A loop phenylalanine, set beside an arginine on a surface rich in aspartate and glutamate, was the most distinctive residue of the site. It belonged to a bacterial Pleckstrin homology domain-containing protein from the Terrabacteria group, and the binder was an antibody Fv with a heavy chain (HC) and a light chain (LC). Every structure and binding effect described here was predicted by computation, not measured.

Target sequence: MGFFDSMMGNAGNMDPQDVVNKLAEDRVLIDGERVVKAFNLFRDFVVFTDWRIISVDVQGLTGKKKSYETLPYSSISRFSVETAGTMDMDSEIDIYVSSATTPTVALEIRDNEALKEIQNLLATALRKS

Starting design: VH: EVQLLESGGDLIQPGGSLRLSCAASGVPLAPRYMSWVRQAPGKGLEWVSIIDKNDDTDYADSVKGRFTISRDNSKNTLYLQMHSLRAEDTAVYYCARDYKYRGMPVWGKGTTVTVSS VL: DIVMTQSPSFLSASVGDRVTITCRASQGIDDFLAWYQQKPGKAPKLLIQAADILKSGVPSRFSGSGSGTEFTLTISSLQPEDFATYYCQQFLDYPTTFGQGTKVEIK

Modelled complex:
């Protein structure tokens, strides 16, 4: 059973540690790679490791297409944060590579504590890389 | 703040073609899920089409082969190209931010398409 | 396609009444369900995500419950601004589908 099949069976109730364990089990994480923190972004997940961010889309367009995207911190040129200004919106973090004018990764975050932690992790990672 | 504004609705004859636009402000449309939803006069909501964060697309069966969703990232604009229009395509067309499994929190004001002989 | 069936289609109520609207899915959809409010001439407004999570800024008199195939939207004490049409929507599979709507009118 592959990583995406396992996650499909549990998508509604997985905690971040379950995602980390499955990434390791399926060898998406490499030997010696350390996970700093993982977040549940309401059935999508983002995982910060010692050298990269892994964005996991467990449902895809039709609920059958699953993917993950890996982005080394060294490839990130900038990120922007737009906090929820109205009660109808999530906060947004957009992450850019090089001189791109559209983001490579867009995170939609409804939990203010997660927003603060993700901002700090990104800033820390960019400073060190 | 994110705002969506549709345009391009018109009165058109059956078999005609029309392109709807949805201009977004406050956040880039890509890489994000965006949908078109329509509502015929006096009727309920019907999902029409979606474009995902990788520009993969899907369509309701009623419009498949006739409608094409796309976006232009440089203009931050979503499009719905409609061909072979039929009377049953008459509706208010909304563009919406689609959080795919958390609902559609942001909708435009809608643009009206009327297909009539 | 997953068919969403709302009941009732029409409901007449007075200010202060408790109102319950149900939505049934033709197959299990876990909690992949949203509720919307729509007033005439306006776009729908998202009220509830994941069957029971109230969007920020939606009054606490609104609540959602259910999972699997049966879902309810409850307005604990109807207010004048709540007279509208309400829709449920499933997001488990595309095409994402809406219920036919429930119009709530003043008695």
């Amino acid at each position: 059973m592959g990583f995406f099949d396992s996650m499909m069976g549990n998508a509604g109730n997985m905690d971040p540690q379950d995602v980390v364990n499955k990434l390791a089990e399926d060898r998406v994480l490499i030997d010696g790679e350390r996970v700093v923190k993982a977040f549940n972004l309401f059935r999508d997940f983002v995982v910060f490791t010692d050298w990269r961010i892994i964005s996991v889309d467990v449902q895809g367009l039709t609920g059958k297409k699953k993917s993950y995207e890996t982005l080394p911190y060294s490839s990130i040129s900038r990120f922007s944060v737009e906090t929820a200004g109205t009660m109808d919106m999530d906060s947004e973090i957009d992450i850019y590579v090089s001189s791109a004018t559209t983001p490579t990764v867009a995170l939609e975050i409804r939990d203010n504590e997660a927003l603060k932690e993700i901002q700090n992790l990104l800033a820390t990672a960019l400073r060190k890389s | 703040e994110v705002q969506l504004l549709e345009s391009g609705g018109d009165l058109i004859q059956p078999g005609g073609s029309l392109r709807l636009s949805c201009a977004a402000s406050g956040v880039p449309l890509a890489p994000r899920y965006m949908s078109w939803v329509r509502q015929a006069p006096g009727k309920g909501l019907e999902w029409v089409s979606i474009i995902d964060k990788n520009d993969d697309t899907d369509y309701a069966d009623s419009v498949k082969g006739r409608f094409t969703i796309s976006r232009d990232n440089s203009k931050n604009t979503l499009y719905l190209q409609m061909h072979s229009l039929r009377a049953e395509d008459t509706a208010v067309y909304y563009c919406a931010r689609d959080y795919k499994y958390r609902g559609m929190p942001v909708w435009g004001k809608g643009t009206t398409v009327t297909v009539s002989s | 396609d997953i068919v969403m069936t709302q009941s009732p289609s029409f409901l007449s109520a007075s200010v202060g009444d408790r109102v319950t609207i149900t939505c049934r899915a033709s197959q299990g959809i876990d909690d992949f369900l949203a509720w919307y409010q729509q007033k005439p001439g306006k776009a729908p407004k998202l009220l509830i995500q994941a069957a029971d999570i109230l969007k920020s800024g939606v009054p606490s008199r609104f609540s959602g419950s259910g999972s699997g195939t049966e879902f309810t939207l409850t307005i604990s004490s109807l207010q004048p601004e709540d007279f509208a049409t309400y829709y449920c929507q499933q997001f488990l599979d595309y095409p994402t589908t809406f219920g036919q709507g429930t119009k709530v009118e003043i008695k």

Numbering runs sequentially along each chain rather than by an antibody scheme. Binder residues carry HC or LC, and unprefixed residues belong to the target.

At the start, basic HC side chains met the target's acids. HC R32 formed salt bridges with E92 and D94, HC R97 with E92 and E108, HC K100 with D44 and D57, and HC R102 with D90 and E108. HC Y101 lay against F42 and R43, while HC P31 rested on P103, V105 and A106. Each step was made on, and compared with, the best design so far, called the parent.

The first step, HC G26H/R97L with LC D31G, gave a much poorer predicted binder and was discarded. The variant could not be placed reliably on the target. In the parent, neither HC G26 nor LC D31 made a steady contact, whereas HC R97 paired with E92 and E108. Leucine cannot balance those carboxylates, so losing the arginine was the likeliest cause, although it was not tested alone.

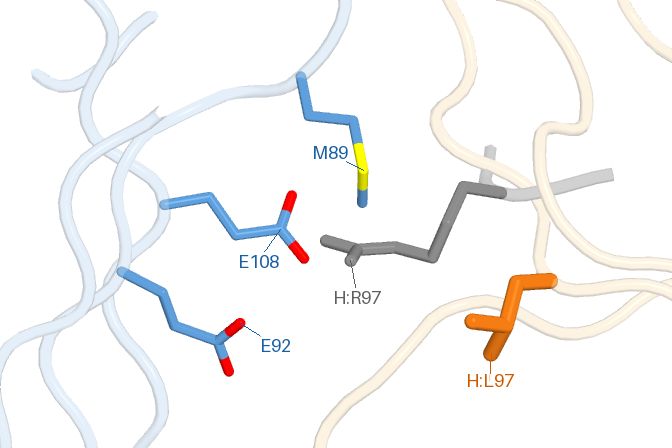
HC R97L with target M89, E92 and E108, the old side chain in gray, the new one in orange and the target residues in blue. Dashes in these pictures mark polar contacts in a single prediction; some don't hold up in repeat predictions, and the text doesn't count them.

HC Y101F left predicted binding about the same, and the parent stayed. The tyrosine, in CDR-H3, had packed against F42 and R43 and hydrogen-bonded to the F42 backbone. Phenylalanine lost that bond and settled against R43 and Q59, which suggested that the hydroxyl contributed little.

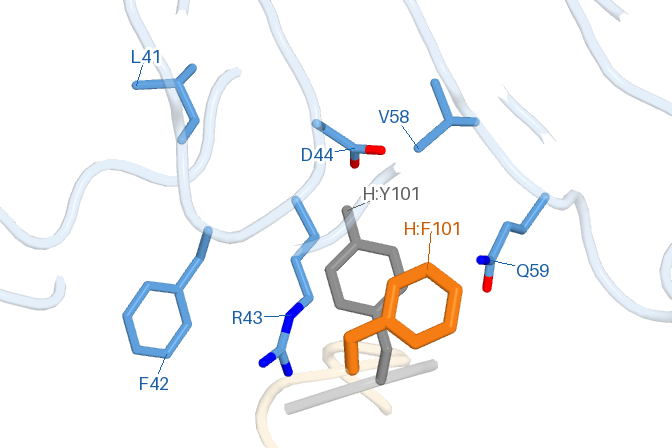
HC Y101F with target F42, R43 and Q59.

The calculation was indifferent to LC F32L, which was not kept. Both side chains at this CDR-L1 position leaned on R43. An aliphatic group apparently served as well as an aromatic ring beside that arginine.

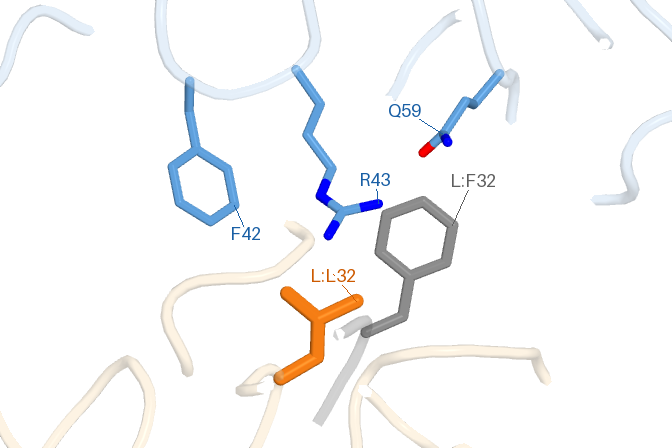
LC F32L with target F42, R43 and Q59.

With HC D52K, the design was expected to be a much stronger binder, and it became the parent. The aspartate in CDR-H2 had rested against L61, whereas the lysine lay along Q59 and hydrogen-bonded to it, despite the nearby positive charge of K65. The binder also shifted on the target. HC Y33 and HC I50 left L61, HC Y33 packed against D57, HC N54 reached S67, and HC K53 gained a salt bridge to E108. Replacing an acid with a base plausibly suited this acidic site, but the benefit may have come from the whole rearrangement as much as from the lysine's own contacts.

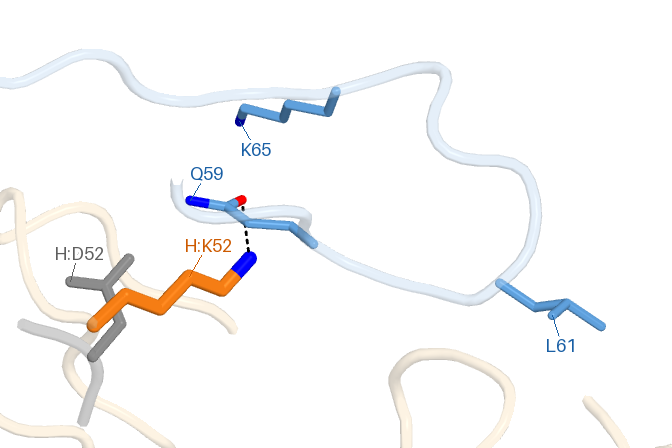
HC D52K with target Q59, L61 and K65.

HC Y99E with LC F32Y was strongly disfavored by the calculation and was dropped. HC Y99 had packed against D90 and hydrogen-bonded to E92. Glutamate instead put a negative charge near D90 and E108, and the bridge from HC K53 to E108 disappeared. LC Y32 kept the contacts with R43 and L61 and added a hydrogen bond to R43, so repulsion at HC E99 seemed the more probable cause.

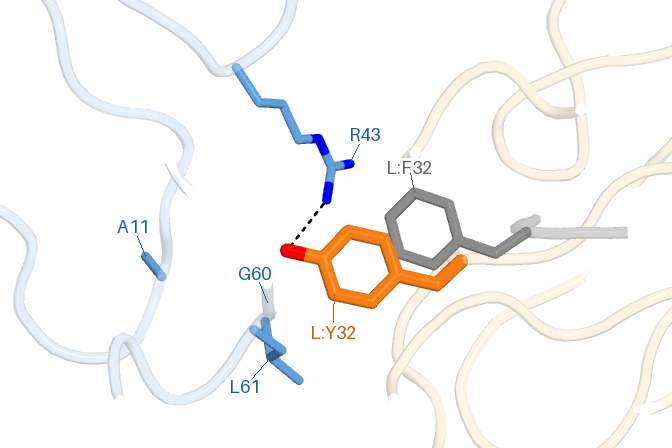
LC F32Y with target R43, G60 and L61.

Next came LC D30E/F32L, a better predicted binder that was carried forward. LC D30 had only grazed L61, but glutamate, longer by a methylene, formed a salt bridge with R43. LC L32 retained the packing against R43 and L61 and also touched F42. Since the leucine alone had been neutral, the salt bridge was an attractive explanation. That earlier comparison preceded the shift in pose, however, so neither substitution could take sole credit.

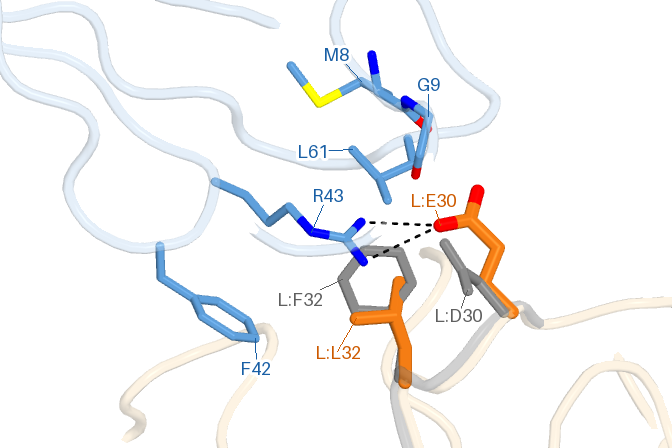
LC D30E/F32L with target F42, R43 and L61, the old binder laid onto the new pose.

HC R102G was expected to be a far weaker binder, so the arginine stayed. From CDR-H3 it had covered F42 and paired with D90, while glycine scarcely reached F42. HC P31 also lost its contact with V105, HC K52 its packing against Q59, and HC N54 its hydrogen bond to Q59. New contacts from LC Q49 to F42 and from LC K55 to D90 did not compensate. Arginine probably suited this position because it offered both a broad packing surface and a positive charge, and glycine may also have loosened the loop.

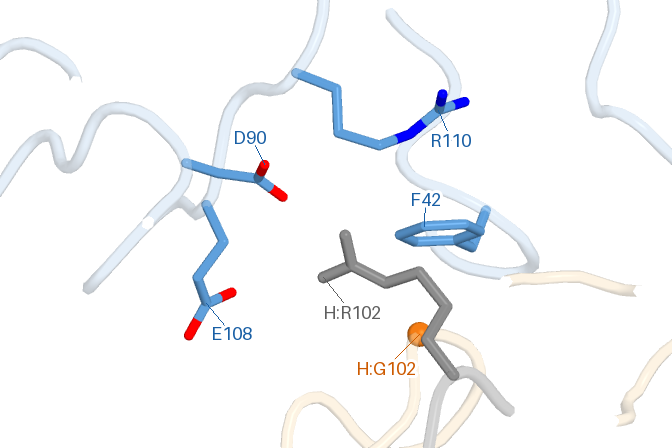
HC R102G with target F42, D90, E108 and R110.

The combination HC Y33A/N54S/Y99F produced a far poorer predicted binder and was set aside. No trustworthy model of the complex emerged. In the parent, HC Y33 had hydrogen-bonded to D57, HC N54 to Q59 and HC Y99 to E92. Removing or shortening these polar groups together, and losing the ring that lay against D57, may have been too much, but the individual effects could not be separated.

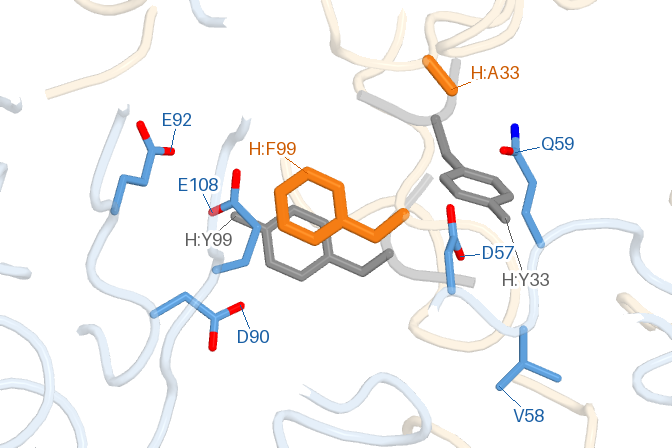
HC Y33A/Y99F with target D57, Q59, D90 and E92.

HC M34F/Y101F with LC Q49F was favored by the calculation and became the parent. HC F34, like the methionine before it, made no steady target contact. HC F101 gave up hydrogen bonds to the V58 and G60 backbone but packed against those residues, as well as F42, R43 and L61. In the framework, LC Q49 had merely brushed M89 and R110, whereas LC F49 sat against M89, and LC K55 gained a hydrogen bond to the M87 backbone. Aromatic rings pair well with methionine, so improved nonpolar packing was a reasonable reading of the combined gain.

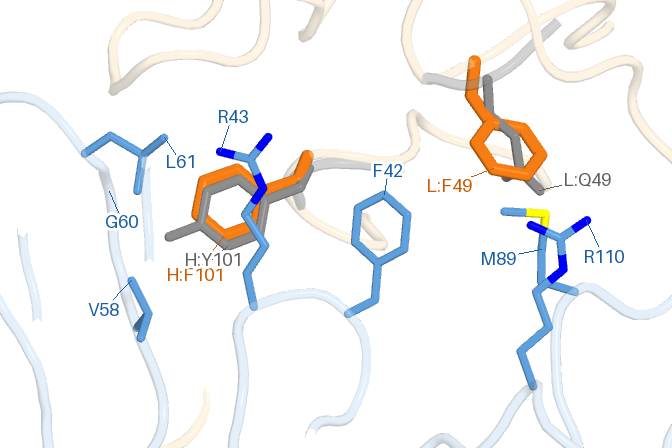
HC Y101F and LC Q49F with target F42, R43, V58, G60, L61 and M89.

After HC R97Y/K100R with LC Y94I, the design was expected to be a much weaker binder, and the parent was retained. The variant's position on the target was uncertain. LC Y94 had hardly touched Q59, but HC R97 had bridged E92 and E108, and HC K100 had paired with D44 and D57 while hydrogen-bonding to the V58 backbone. Tyrosine removed one charge, and arginine, though still positive, may have fitted poorly where lysine had been. As in the first step, suspicion fell on the loss of HC R97 without isolating it.

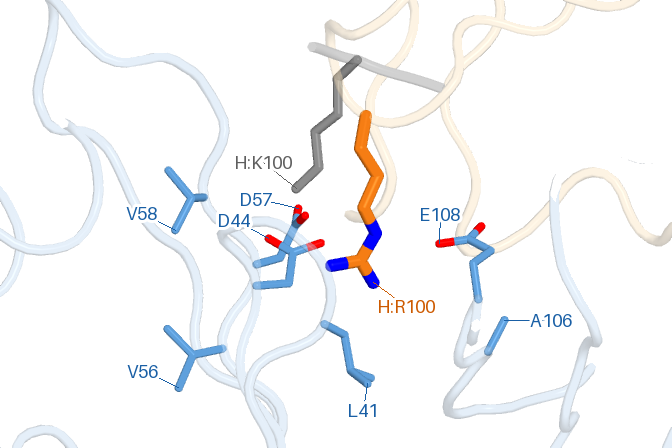
HC K100R with target D44, D57 and V58, the variant laid onto the earlier design's pose.

HC Y99F/F101Y/P105A was neither favored nor disfavored, and was not adopted. HC F99 still lay against M89 and E108 but lost D90 and the hydrogen bond to E92. HC Y101 regained a bond to the V58 backbone with less extensive packing, and HC A105 touched M89 as proline had. HC K53 let go of D57 and E108, while HC R102 picked up E108. Unless opposing effects cancelled, neither tyrosine hydroxyl mattered much.

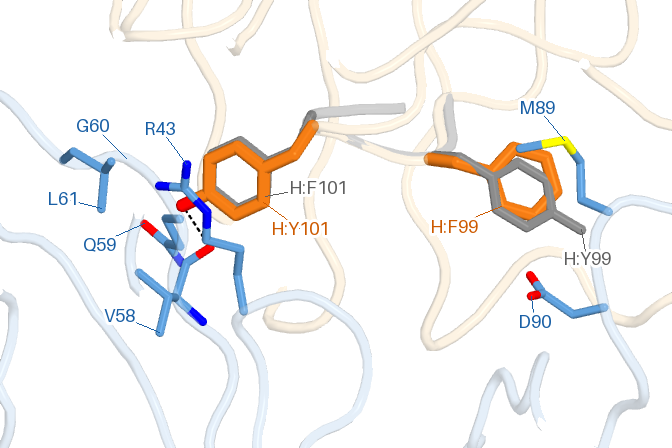
HC Y99F/F101Y with target R43, V58, M89 and D90.

A poorer predicted binder came from HC P31L, so proline was kept in CDR-H1. Leucine preserved the contacts with P103, V105 and A106 and added T104, but HC K53 lost its salt bridge to E108. The local contacts did not explain the decline. The larger, more flexible residue may have changed how the neighboring loops sat against the target strand.

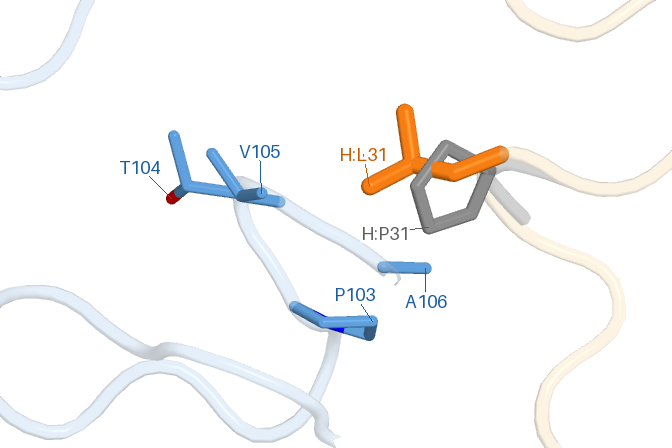
HC P31L with target P103, T104, V105 and A106.

HC K53R with LC F49R was disfavored by the calculation, leaving the parent in place. HC R53 stayed against D57 and paired with D44, but gave up the lysine's bonds to E108 and the A106 backbone. LC R49 exchanged packing against M89 for a position near the like-charged R110. HC Y99 and LC K55 also lost M89, and HC K52 came close to K65. Although HC R102 gained a bridge to E108, repulsion and a less covered methionine plausibly outweighed it. Either substitution could have contributed.

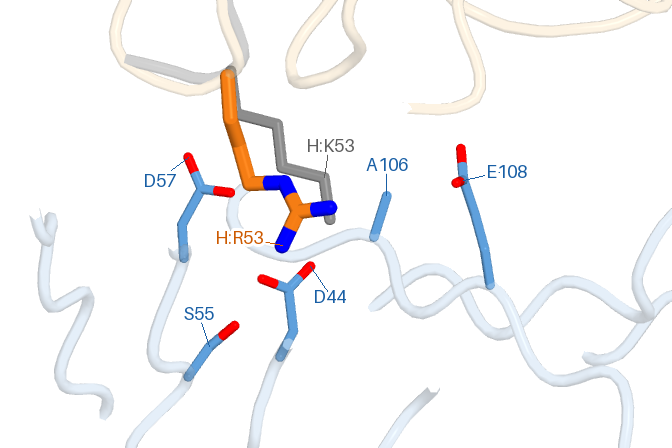
HC K53R with target D44, D57, A106 and E108.

HC P105G was expected to bind about as well as the parent, and was not carried forward. Proline had rested against M89, which glycine only skimmed. The bonds from HC K53 to E108 and from HC Y99 to E92 were lost, while HC R102 engaged E108 and the M89 backbone and drew near R110. These gains and losses appeared to balance.

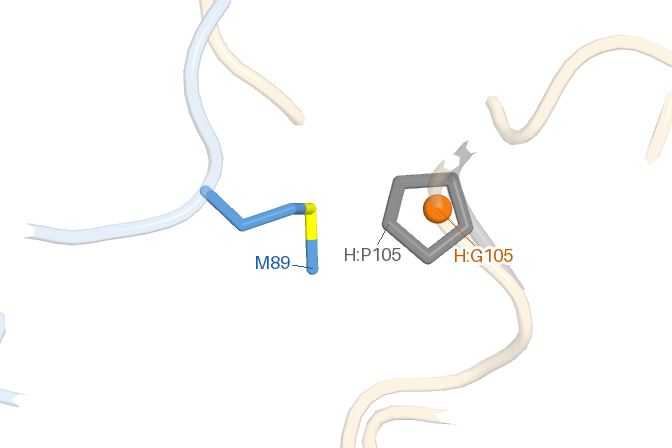
HC P105G with target M89.

The best design overall carried HC M34F/D52K/Y101F and LC D30E/F32L/Q49F. It was a far better predicted binder than the starting design, and its interface was modelled with confidence.

Final design: VH: EVQLLESGGDLIQPGGSLRLSCAASGVPLAPRYFSWVRQAPGKGLEWVSIIKKNDDTDYADSVKGRFTISRDNSKNTLYLQMHSLRAEDTAVYYCARDYKFRGMPVWGKGTTVTVSS VL: DIVMTQSPSFLSASVGDRVTITCRASQGIEDLLAWYQQKPGKAPKLLIFAADILKSGVPSRFSGSGSGTEFTLTISSLQPEDFATYYCQQFLDYPTTFGQGTKVEIK

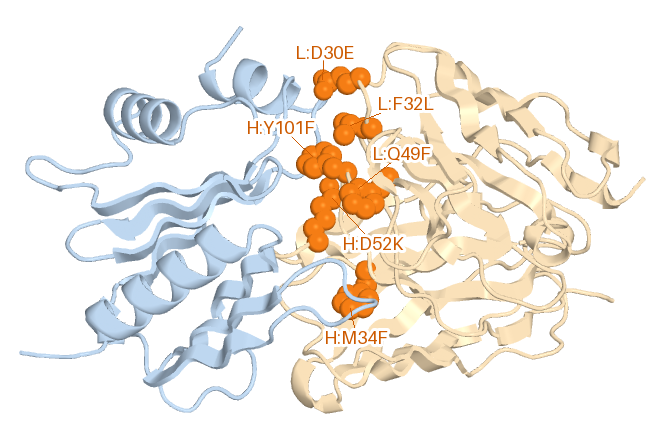
The whole final complex, with the target in pale blue, the binder in pale orange and the side chains that differ from the start as orange spheres.

Against this target, the predictions favored positive side chains facing the acids: HC R32 at E92 and D94, HC R97 at E92 and E108, HC K100 at D44 and D57, HC K53 at E108, and HC R102 at D90 and over F42. Single substitutions gave the clearest support to HC R102 and to lysine over aspartate at HC position 52, beside Q59. Acidic side chains fitted where the target was basic, with LC E30 and LC D31 at R43 and HC D56 at K65.

Around those charges, the favored design placed nonpolar side chains against the target loops: an aromatic ring at HC position 101 by F42 and R43, LC L32 and LC L92 by L61, and LC F49 by M89. It also kept HC Y33 on D57, a compact proline at HC position 31, and an aromatic ring at HC position 99. The hydroxyls at HC positions 99 and 101 seemed optional, and HC position 105 tolerated smaller residues. The predictions argued against removing the HC R102 side chain or placing leucine at HC position 31. With less certainty, because the substitutions came in groups, they also argued against an uncharged residue at HC position 97, an acid near D90 and E108, and a base beside R110 in place of the ring that covered M89.